# Nanobody design against bacterial MutS

The site on the bacterial DNA mismatch repair protein MutS posed a problem of mixed chemistry. Aliphatic and aromatic side chains lay among charged ones, so a binder had to cover nonpolar surface without paying too much for stripping water from the charges beside it.

Target sequence: MMNNIAKFLINGTLDLHTFHPSDVKALVPDYLIECKKIGIYDVRIIHGKGTGVLRGIVHSVLSELSYVAHFQLAGESEGAWGATLVTLKRIASP

Starting nanobody (VHH): DVQLVESGGGLVQPGGSLRLSCAASESISGIRLLAWYRQGPGEQRELVAVILLSGKEIYADSVKGRFTISRDNAKNMVYLLMSNLRPEDTAVYYCNRAFYPPWGQGTQVTVSS

Here is the predicted structure of the unmutated complex.
């Protein structure tokens, strides 16, 4: 049994479907920064299908982040319902 | 790494209140995301609340209006004030940097008559 190993435990999936849209604008950038810090560059953000309001906010936030390379809505064939796949820019390689 | 140690759990009757505390081994003033999680008997871990460096508080729908997360950067403390407790709030509660799995012991909250 090991104590918390916080650095290795961000798993690249952020589930927002129960959160209010206004909270999402603040949460998403910080989550992605933490992912990037530990070398996770492919992130899945679950926002649900609903009315599309949460999806729109997520896409708007992502489009403004300089460290996001691209993002796309996940398709049904990819097993996601209301999720966006995000690719983060890598810092210069070694 | 920062160690975070939970305390303040116990047995409480339905409708009661309890304040959980989380003591950090190092300064939390630079930590962007701090959170409380819980895991009930036979259940998966769920996120309860997040507090951002800015002070913004974010809650799961199941606890909105009943729970309050706060942080005291000067004392390196995170708190969860729980009010109007229900039997379904029974769980081990964990404090950690948000989206990091809790690997500590947590603090048990039991809501029962």
């Amino acid at each position: 049994m090991m104590n918390n190993i916080a650095k290795f435990l961000i798993n690249g999936t952020l589930d927002l479907h129960t959160f209010h849209p206004s909270d999402v604008k603040a949460l998403v950038p910080d989550y992605l920064i933490e992912c990037k810090k530990i070398g996770i560059y492919d992130v899945r953000i679950i926002h649900g299908k609903g009315t599309g309001v949460l999806r729109g906010i997520v896409h708007s936030v992502l489009s403004e982040l300089s460290y996001v390379a691209h993002f796309q809505l996940a398709g049904e064939s990819e097993g996601a319902w209301g999720a966006t796949l995000v690719t983060l820019k890598r810092i210069a390689s070694p | 790494d920062v160690q975070l140690v939970e305390s303040g759990g116990g047995l409480v009757q339905p409708g009661g209140s309890l304040r959980l505390s989380c003591a950090a081994s190092e300064s939390i003033s630079g930590i962007r995301l701090l959170a409380w999680y819980r895991q009930g008997p036979g259940e998966q871990r769920e996120l309860v609340a997040v507090i951002l460096l800015s002070g913004k508080e974010i809650y799961a729908d199941s606890v909105k209006g009943r729970f309050t997360i706060s942080r005291d950067n000067a004392k390196n403390m995170v708190y969860l004030l729980m009010s109007n407790l229900r039997p379904e709030d029974t769980a081990v509660y964990y404090c950690n940097r948000a989206f990091y799995p809790p690997w500590g012991q947590g603090t048990q909250v039991t809501v029962s008559s």

All structures and binding effects here were computed, and only experiments could confirm them. Residues are numbered sequentially along each chain, not by an antibody scheme.

Design 1. Where the binder's Ile58 to Met and Tyr59 to Trp in CDR2 and Pro101 to Ile in CDR3 were made together, predicted affinity slipped. Neither this variant nor the starting nanobody could be placed reliably on the target, so no contacts explained the loss. The starting sequence was kept.

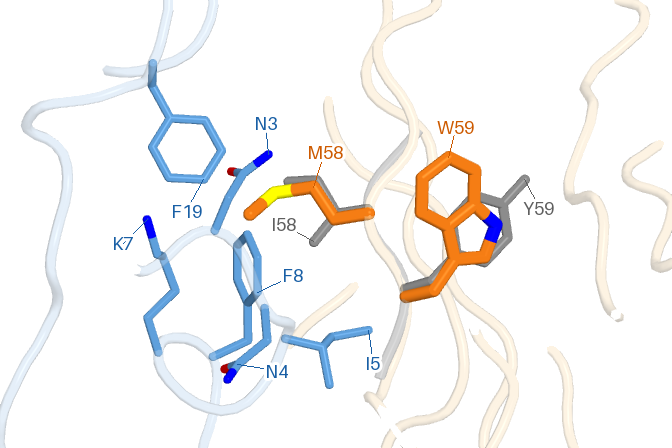
Ile58 to Met and Tyr59 to Trp near target Ile5, Phe8 and Phe19, with old side chains gray, new ones orange and target residues blue. The close-ups each come from a single predicted structure, whose polar contacts are dashed; the text follows the consensus of the predictions, so the two can differ.

Design 2. The CDR1 variant Arg32 to Leu, modelled against the target, showed a loss in affinity. It traded a positive charge for a branched hydrocarbon, but the binding geometry remained uncertain and offered no explanation. Arg32 stayed.

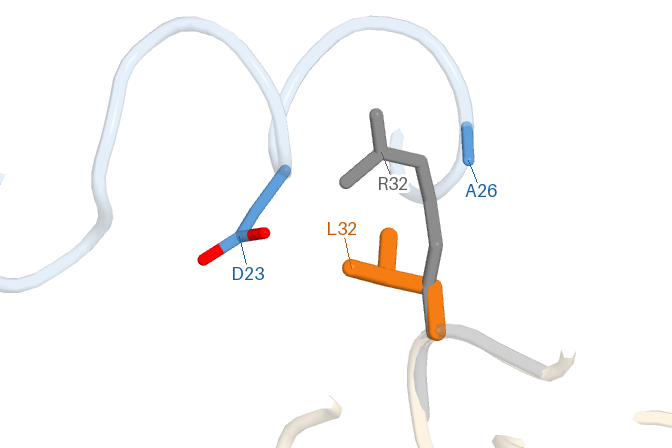
Arg32 to Leu, with target Asp23 and Ala26.

Design 3. Versus the best design so far, still the starting nanobody, Pro101 to Gly was predicted to bind about equally well. Glycine removed proline's restraint on the CDR3 backbone but only grazed target Leu9. The mutation was not adopted.

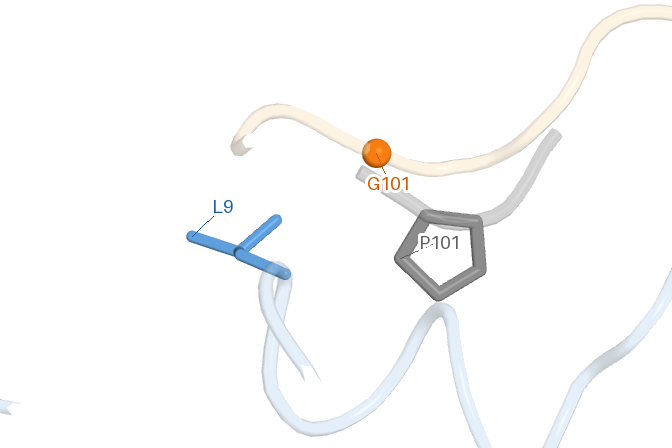
Pro101 to Gly, with target Leu9.

Design 4. With Phe99 to Ala in CDR3, the target was predicted to be engaged far better than by the starting nanobody. The binder now took a defined position, with Ala99 against target Leu9. Since a smaller side chain helped, the phenyl ring may have obstructed a close approach. This became the best design so far.

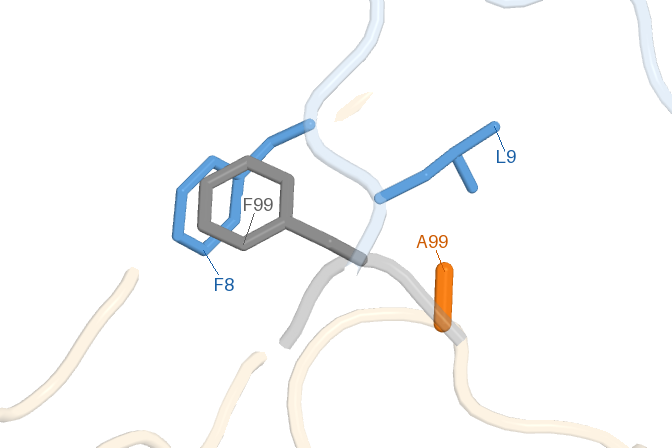
Phe99 to Ala, with target Phe8 and Leu9.

Design 5. Where Ala98 to Trp was made in CDR3, computed affinity was roughly preserved. Alanine had touched target Phe8 and Ile10, with a backbone hydrogen bond to the latter. In a shifted pose, tryptophan lacked that bond but also reached target Leu14, Leu27 and Tyr31 and hydrogen-bonded to Asp30. Losses elsewhere, including binder Arg32's salt bridge to Asp30, may have offset the added packing. Alanine stayed.

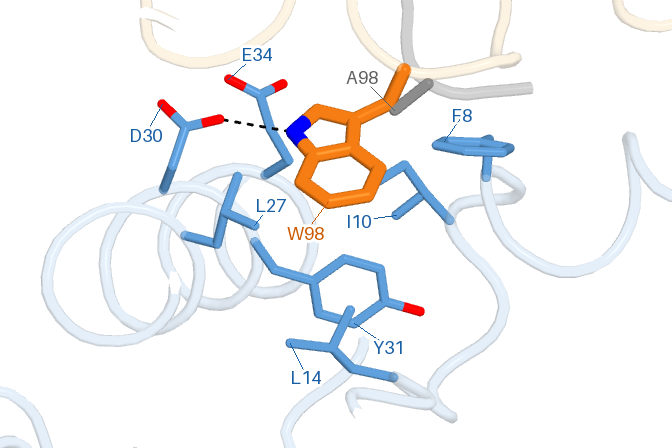
Ala98 to Trp, with target Phe8, Ile10, Leu14, Leu27, Asp30 and Tyr31.

Design 6. The variant Ala98 to Met showed a gain in predicted affinity and was carried forward. The pose shifted, and residue 98 left target Phe8 and Ile10 for the helical residues Leu27 and Tyr31. Binder Val50 picked up target Leu27, binder Ala60 met Phe19, and binder Arg32 gained a salt bridge to Glu34, although some backbone hydrogen bonding was lost. Tryptophan had also reached Leu27 and Tyr31, so flexible methionine's advantage may have been fitting there without disrupting Arg32's charge pairing.

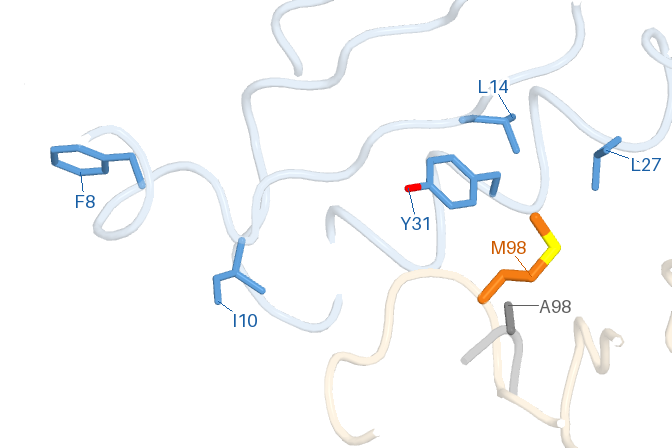
Ala98 to Met, with target Phe8, Ile10, Leu27 and Tyr31.

Design 7. Versus the best design so far, Gly55 to Arg in CDR2 with Ala99 to Gly and Pro101 to Glu in CDR3 was predicted to bind far worse. Position 55 made no lasting contact before or after. Residue 99 lost its packing against target Tyr31, Glu34 and Cys35, residue 101 stopped brushing Ile38, and binder Met98 came away from Leu27. The Arg32 salt bridge to target Glu34 also broke. The set was dropped, with no one mutation singled out.

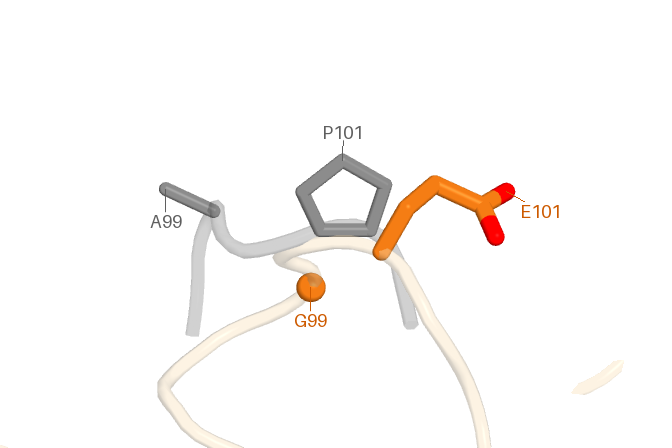
Ala99 to Gly and Pro101 to Glu, with no target residue near enough to draw.

Design 8. With Ala99 to Gly alone in place, modelled binding was weaker than for the best design so far. Alanine had rested against target Tyr31, Glu34 and Cys35, whereas glycine held no stable contact. Target Glu34 lost its salt bridge to binder Arg32 and its hydrogen bond to Tyr100, pairing with binder Arg97 instead. Alanine was retained. It apparently supplied a useful methyl group without phenylalanine's bulk or glycine's looseness.

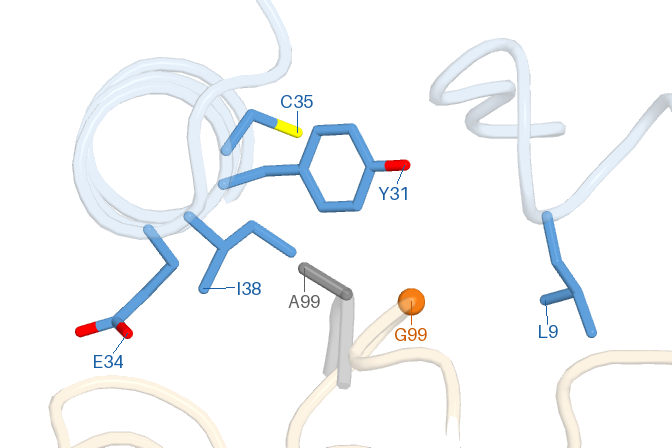
Ala99 to Gly, with target Tyr31, Glu34 and Cys35.

Design 9. Where Ile58 to Asp was made in CDR2, predicted affinity fell steeply. Isoleucine had lain against target Phe19 and Asp23, and the variant had no dependable pose. A carboxylate probably suited neither neighbour, covering the aromatic ring poorly and repelling the acid. Ile58 stayed.

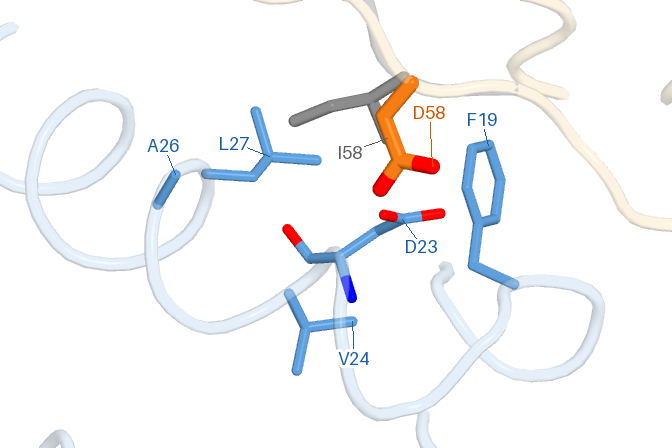
Ile58 to Asp, with target Phe19, Asp23 and Leu27.

Design 10. The variant combining Arg32 to Tyr, Leu52 to Lys and Tyr100 to Phe, one in each CDR, showed a large loss in computed affinity. Arg32 had formed salt bridges with target Asp30 and Glu34, Leu52 had covered Ala26, and Tyr100 had hydrogen-bonded to Glu34. Each mutation removed chemistry suited to those contacts, but the discarded variant could not be positioned with confidence, and their shares of the loss were unknown.

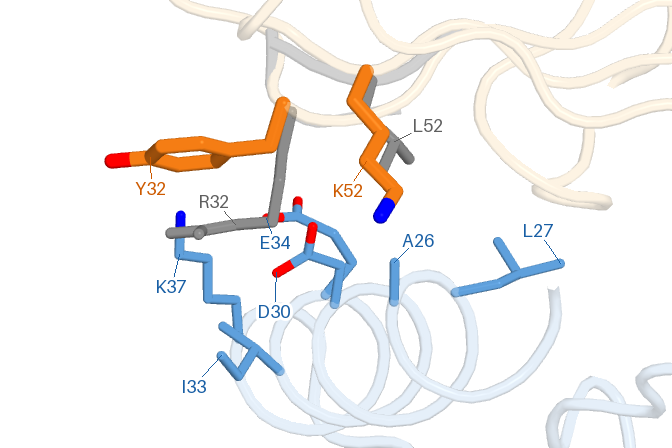
Arg32 to Tyr and Leu52 to Lys, with target Ala26, Asp30 and Glu34.

Design 11. Versus the best design so far, Leu33 to Ile in CDR1 was predicted to bind worse. Isoleucine kept leucine's contacts with target Asp30 and Tyr31 and added Glu34. Despite some new packing elsewhere, binder Arg32 lost its bridge to Glu34, and binder Val50 and Ala60 left Leu27 and Phe19. Branching nearer the backbone may have unsettled the wider fit. Leucine was kept.

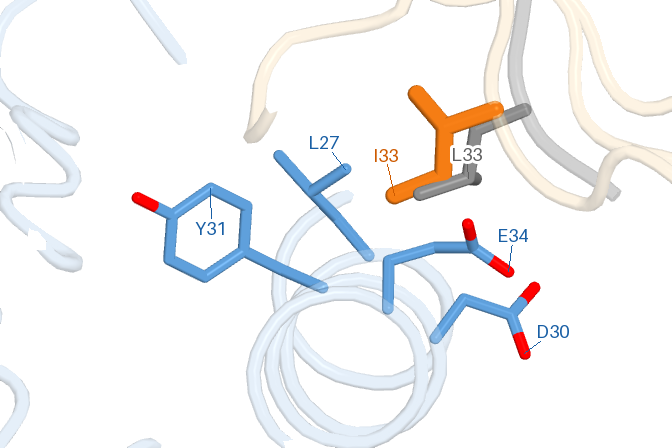
Leu33 to Ile, with target Leu27, Asp30, Tyr31 and Glu34.

Design 12. With Lys56 to Ala in CDR2, the target was predicted to be engaged far worse than by the best design so far. Lysine had reached target Ala26, and the shorter alanine found no steady partner. That contact alone hardly explained so large a drop, but binder Tyr100 also lost its hold on target Glu34, suggesting an effect across the interface. The mutation was dropped.

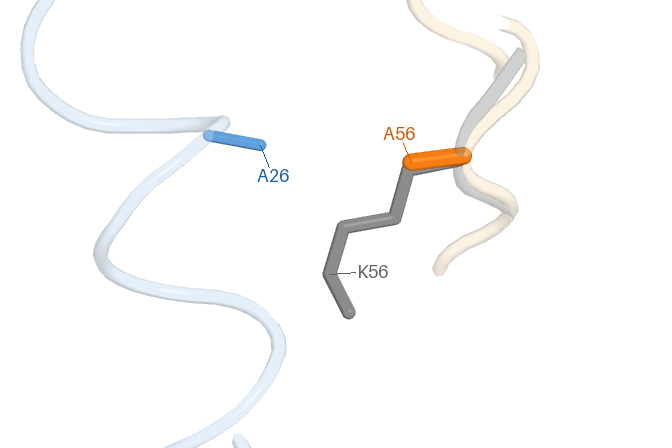
Lys56 to Ala, with target Ala26.

Design 13. Where Val50 to Pro, Lys56 to Glu and Ile58 to Tyr were made in CDR2, modelled affinity dropped sharply. The original residues had covered target Leu27, Ala26, Phe19 and Asp23, and no reliable pose survived their replacement. Backbone distortion by proline, repulsion between glutamate and the target's acids, and crowding by tyrosine were all plausible causes. None of the three was kept.

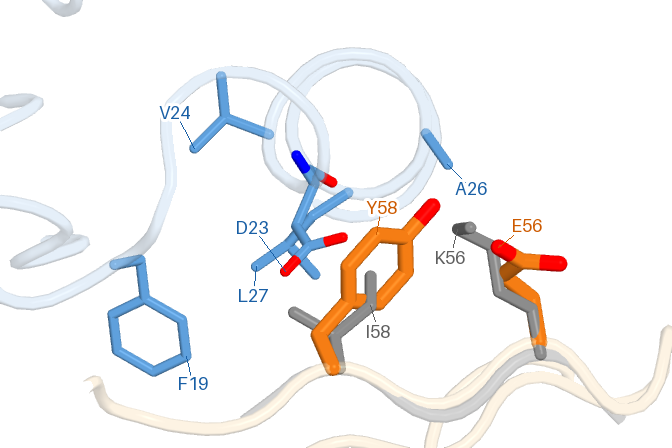
Ile58 to Tyr and Lys56 to Glu, with target Phe19, Asp23 and Ala26.

Design 14. The variant with Leu33 to Lys, Leu52 to Asn and Pro101 to Gly showed a large loss in predicted affinity and was set aside. Leu33 had sat against target Asp30 and Tyr31, Leu52 against Ala26, and Pro101 lightly against Ile38. The new binder's placement was uncertain. Making two hydrophobic contact residues polar may have been costly, though neither change was tested alone.

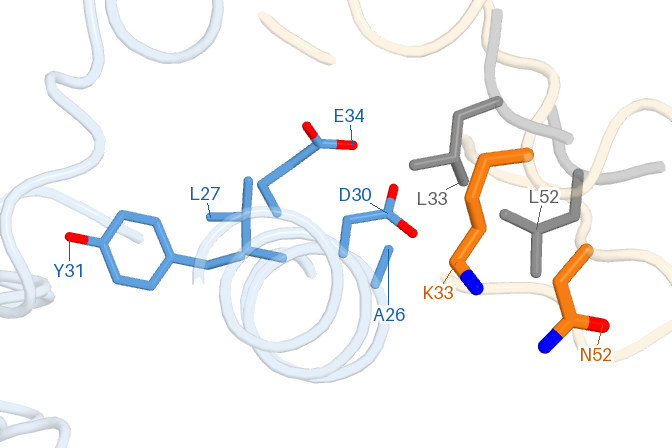
Leu33 to Lys and Leu52 to Asn, with target Ala26, Asp30 and Tyr31.

Design 15. Versus the best design so far, Leu52 to Met, Lys56 to Arg and Pro101 to Gly together were predicted to bind better. Both CDR2 residues kept their contact with target Ala26. Met52 also reached Asp30, while Arg56 added a salt bridge to Asp23 and a hydrogen bond to the Ser22 backbone, a double role suited to its guanidinium group. Residue 101 exchanged a faint contact with target Ile38 for one with Asn11. The contacts pointed toward CDR2, but no mutation could be credited separately, and all three were carried forward.

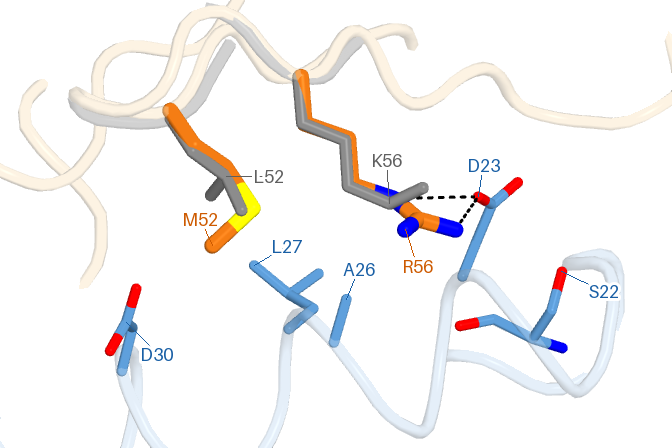
Lys56 to Arg and Leu52 to Met, with target Ser22, Asp23, Ala26 and Asp30.

Design 16. With Arg32 to Gln in place, computed binding was far weaker than for the best design so far. Glutamine still touched target Asp30 and Glu34 and made a backbone hydrogen bond with Glu34, but both salt bridges were gone. Binder Tyr100 also lost its Glu34 contacts. A neutral polar group apparently could not replace the charge, and arginine stayed.

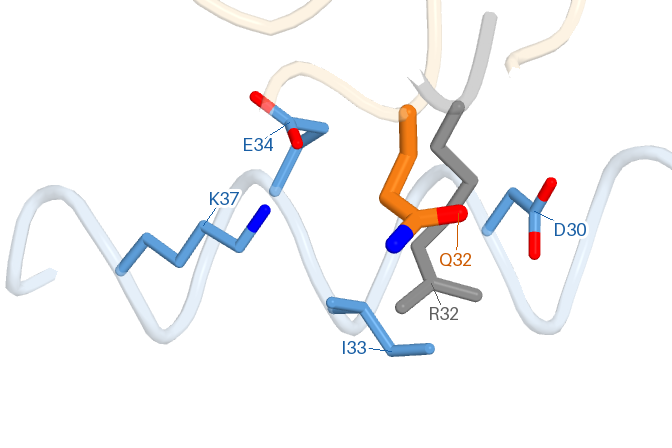
Arg32 to Gln, with target Asp30, Ile33, Glu34 and Lys37.

The best design overall was design 15, predicted to bind far better than the start and with a confidently modelled interface. It carried Leu52 to Met, Lys56 to Arg, Ala98 to Met, Phe99 to Ala and Pro101 to Gly.

Final sequence: DVQLVESGGGLVQPGGSLRLSCAASESISGIRLLAWYRQGPGEQRELVAVIMLSGREIYADSVKGRFTISRDNAKNMVYLLMSNLRPEDTAVYYCNRMAYGPWGQGTQVTVSS

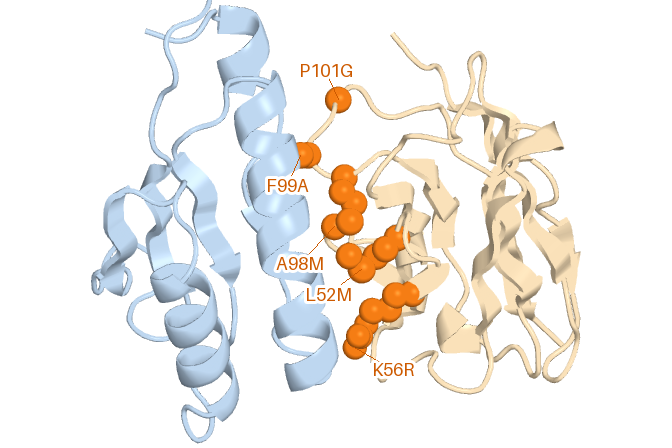
The final complex, with the target pale blue, the binder pale orange and side chains that differ from the start as orange spheres.

The predictions favored hydrophobic packing flanked by positive charges. Binder Arg32 paired with target Asp30 and Glu34, while a long basic residue at 56 lay over Ala26 and, as arginine, joined framework Lys64 at target Asp23. Binder Leu33, Val50, Met52, Ile58 and Met98 covered the target's Phe19, Ala26, Leu27 and Tyr31. Position 99 did best with alanine. Binder Tyr100's hydrogen bond to Glu34 vanished in several weaker designs, though that residue was never mutated alone. The predictions argued against neutralizing position 32, isoleucine at 33, shortening 56, an acid at 58, and either phenylalanine or glycine at 99.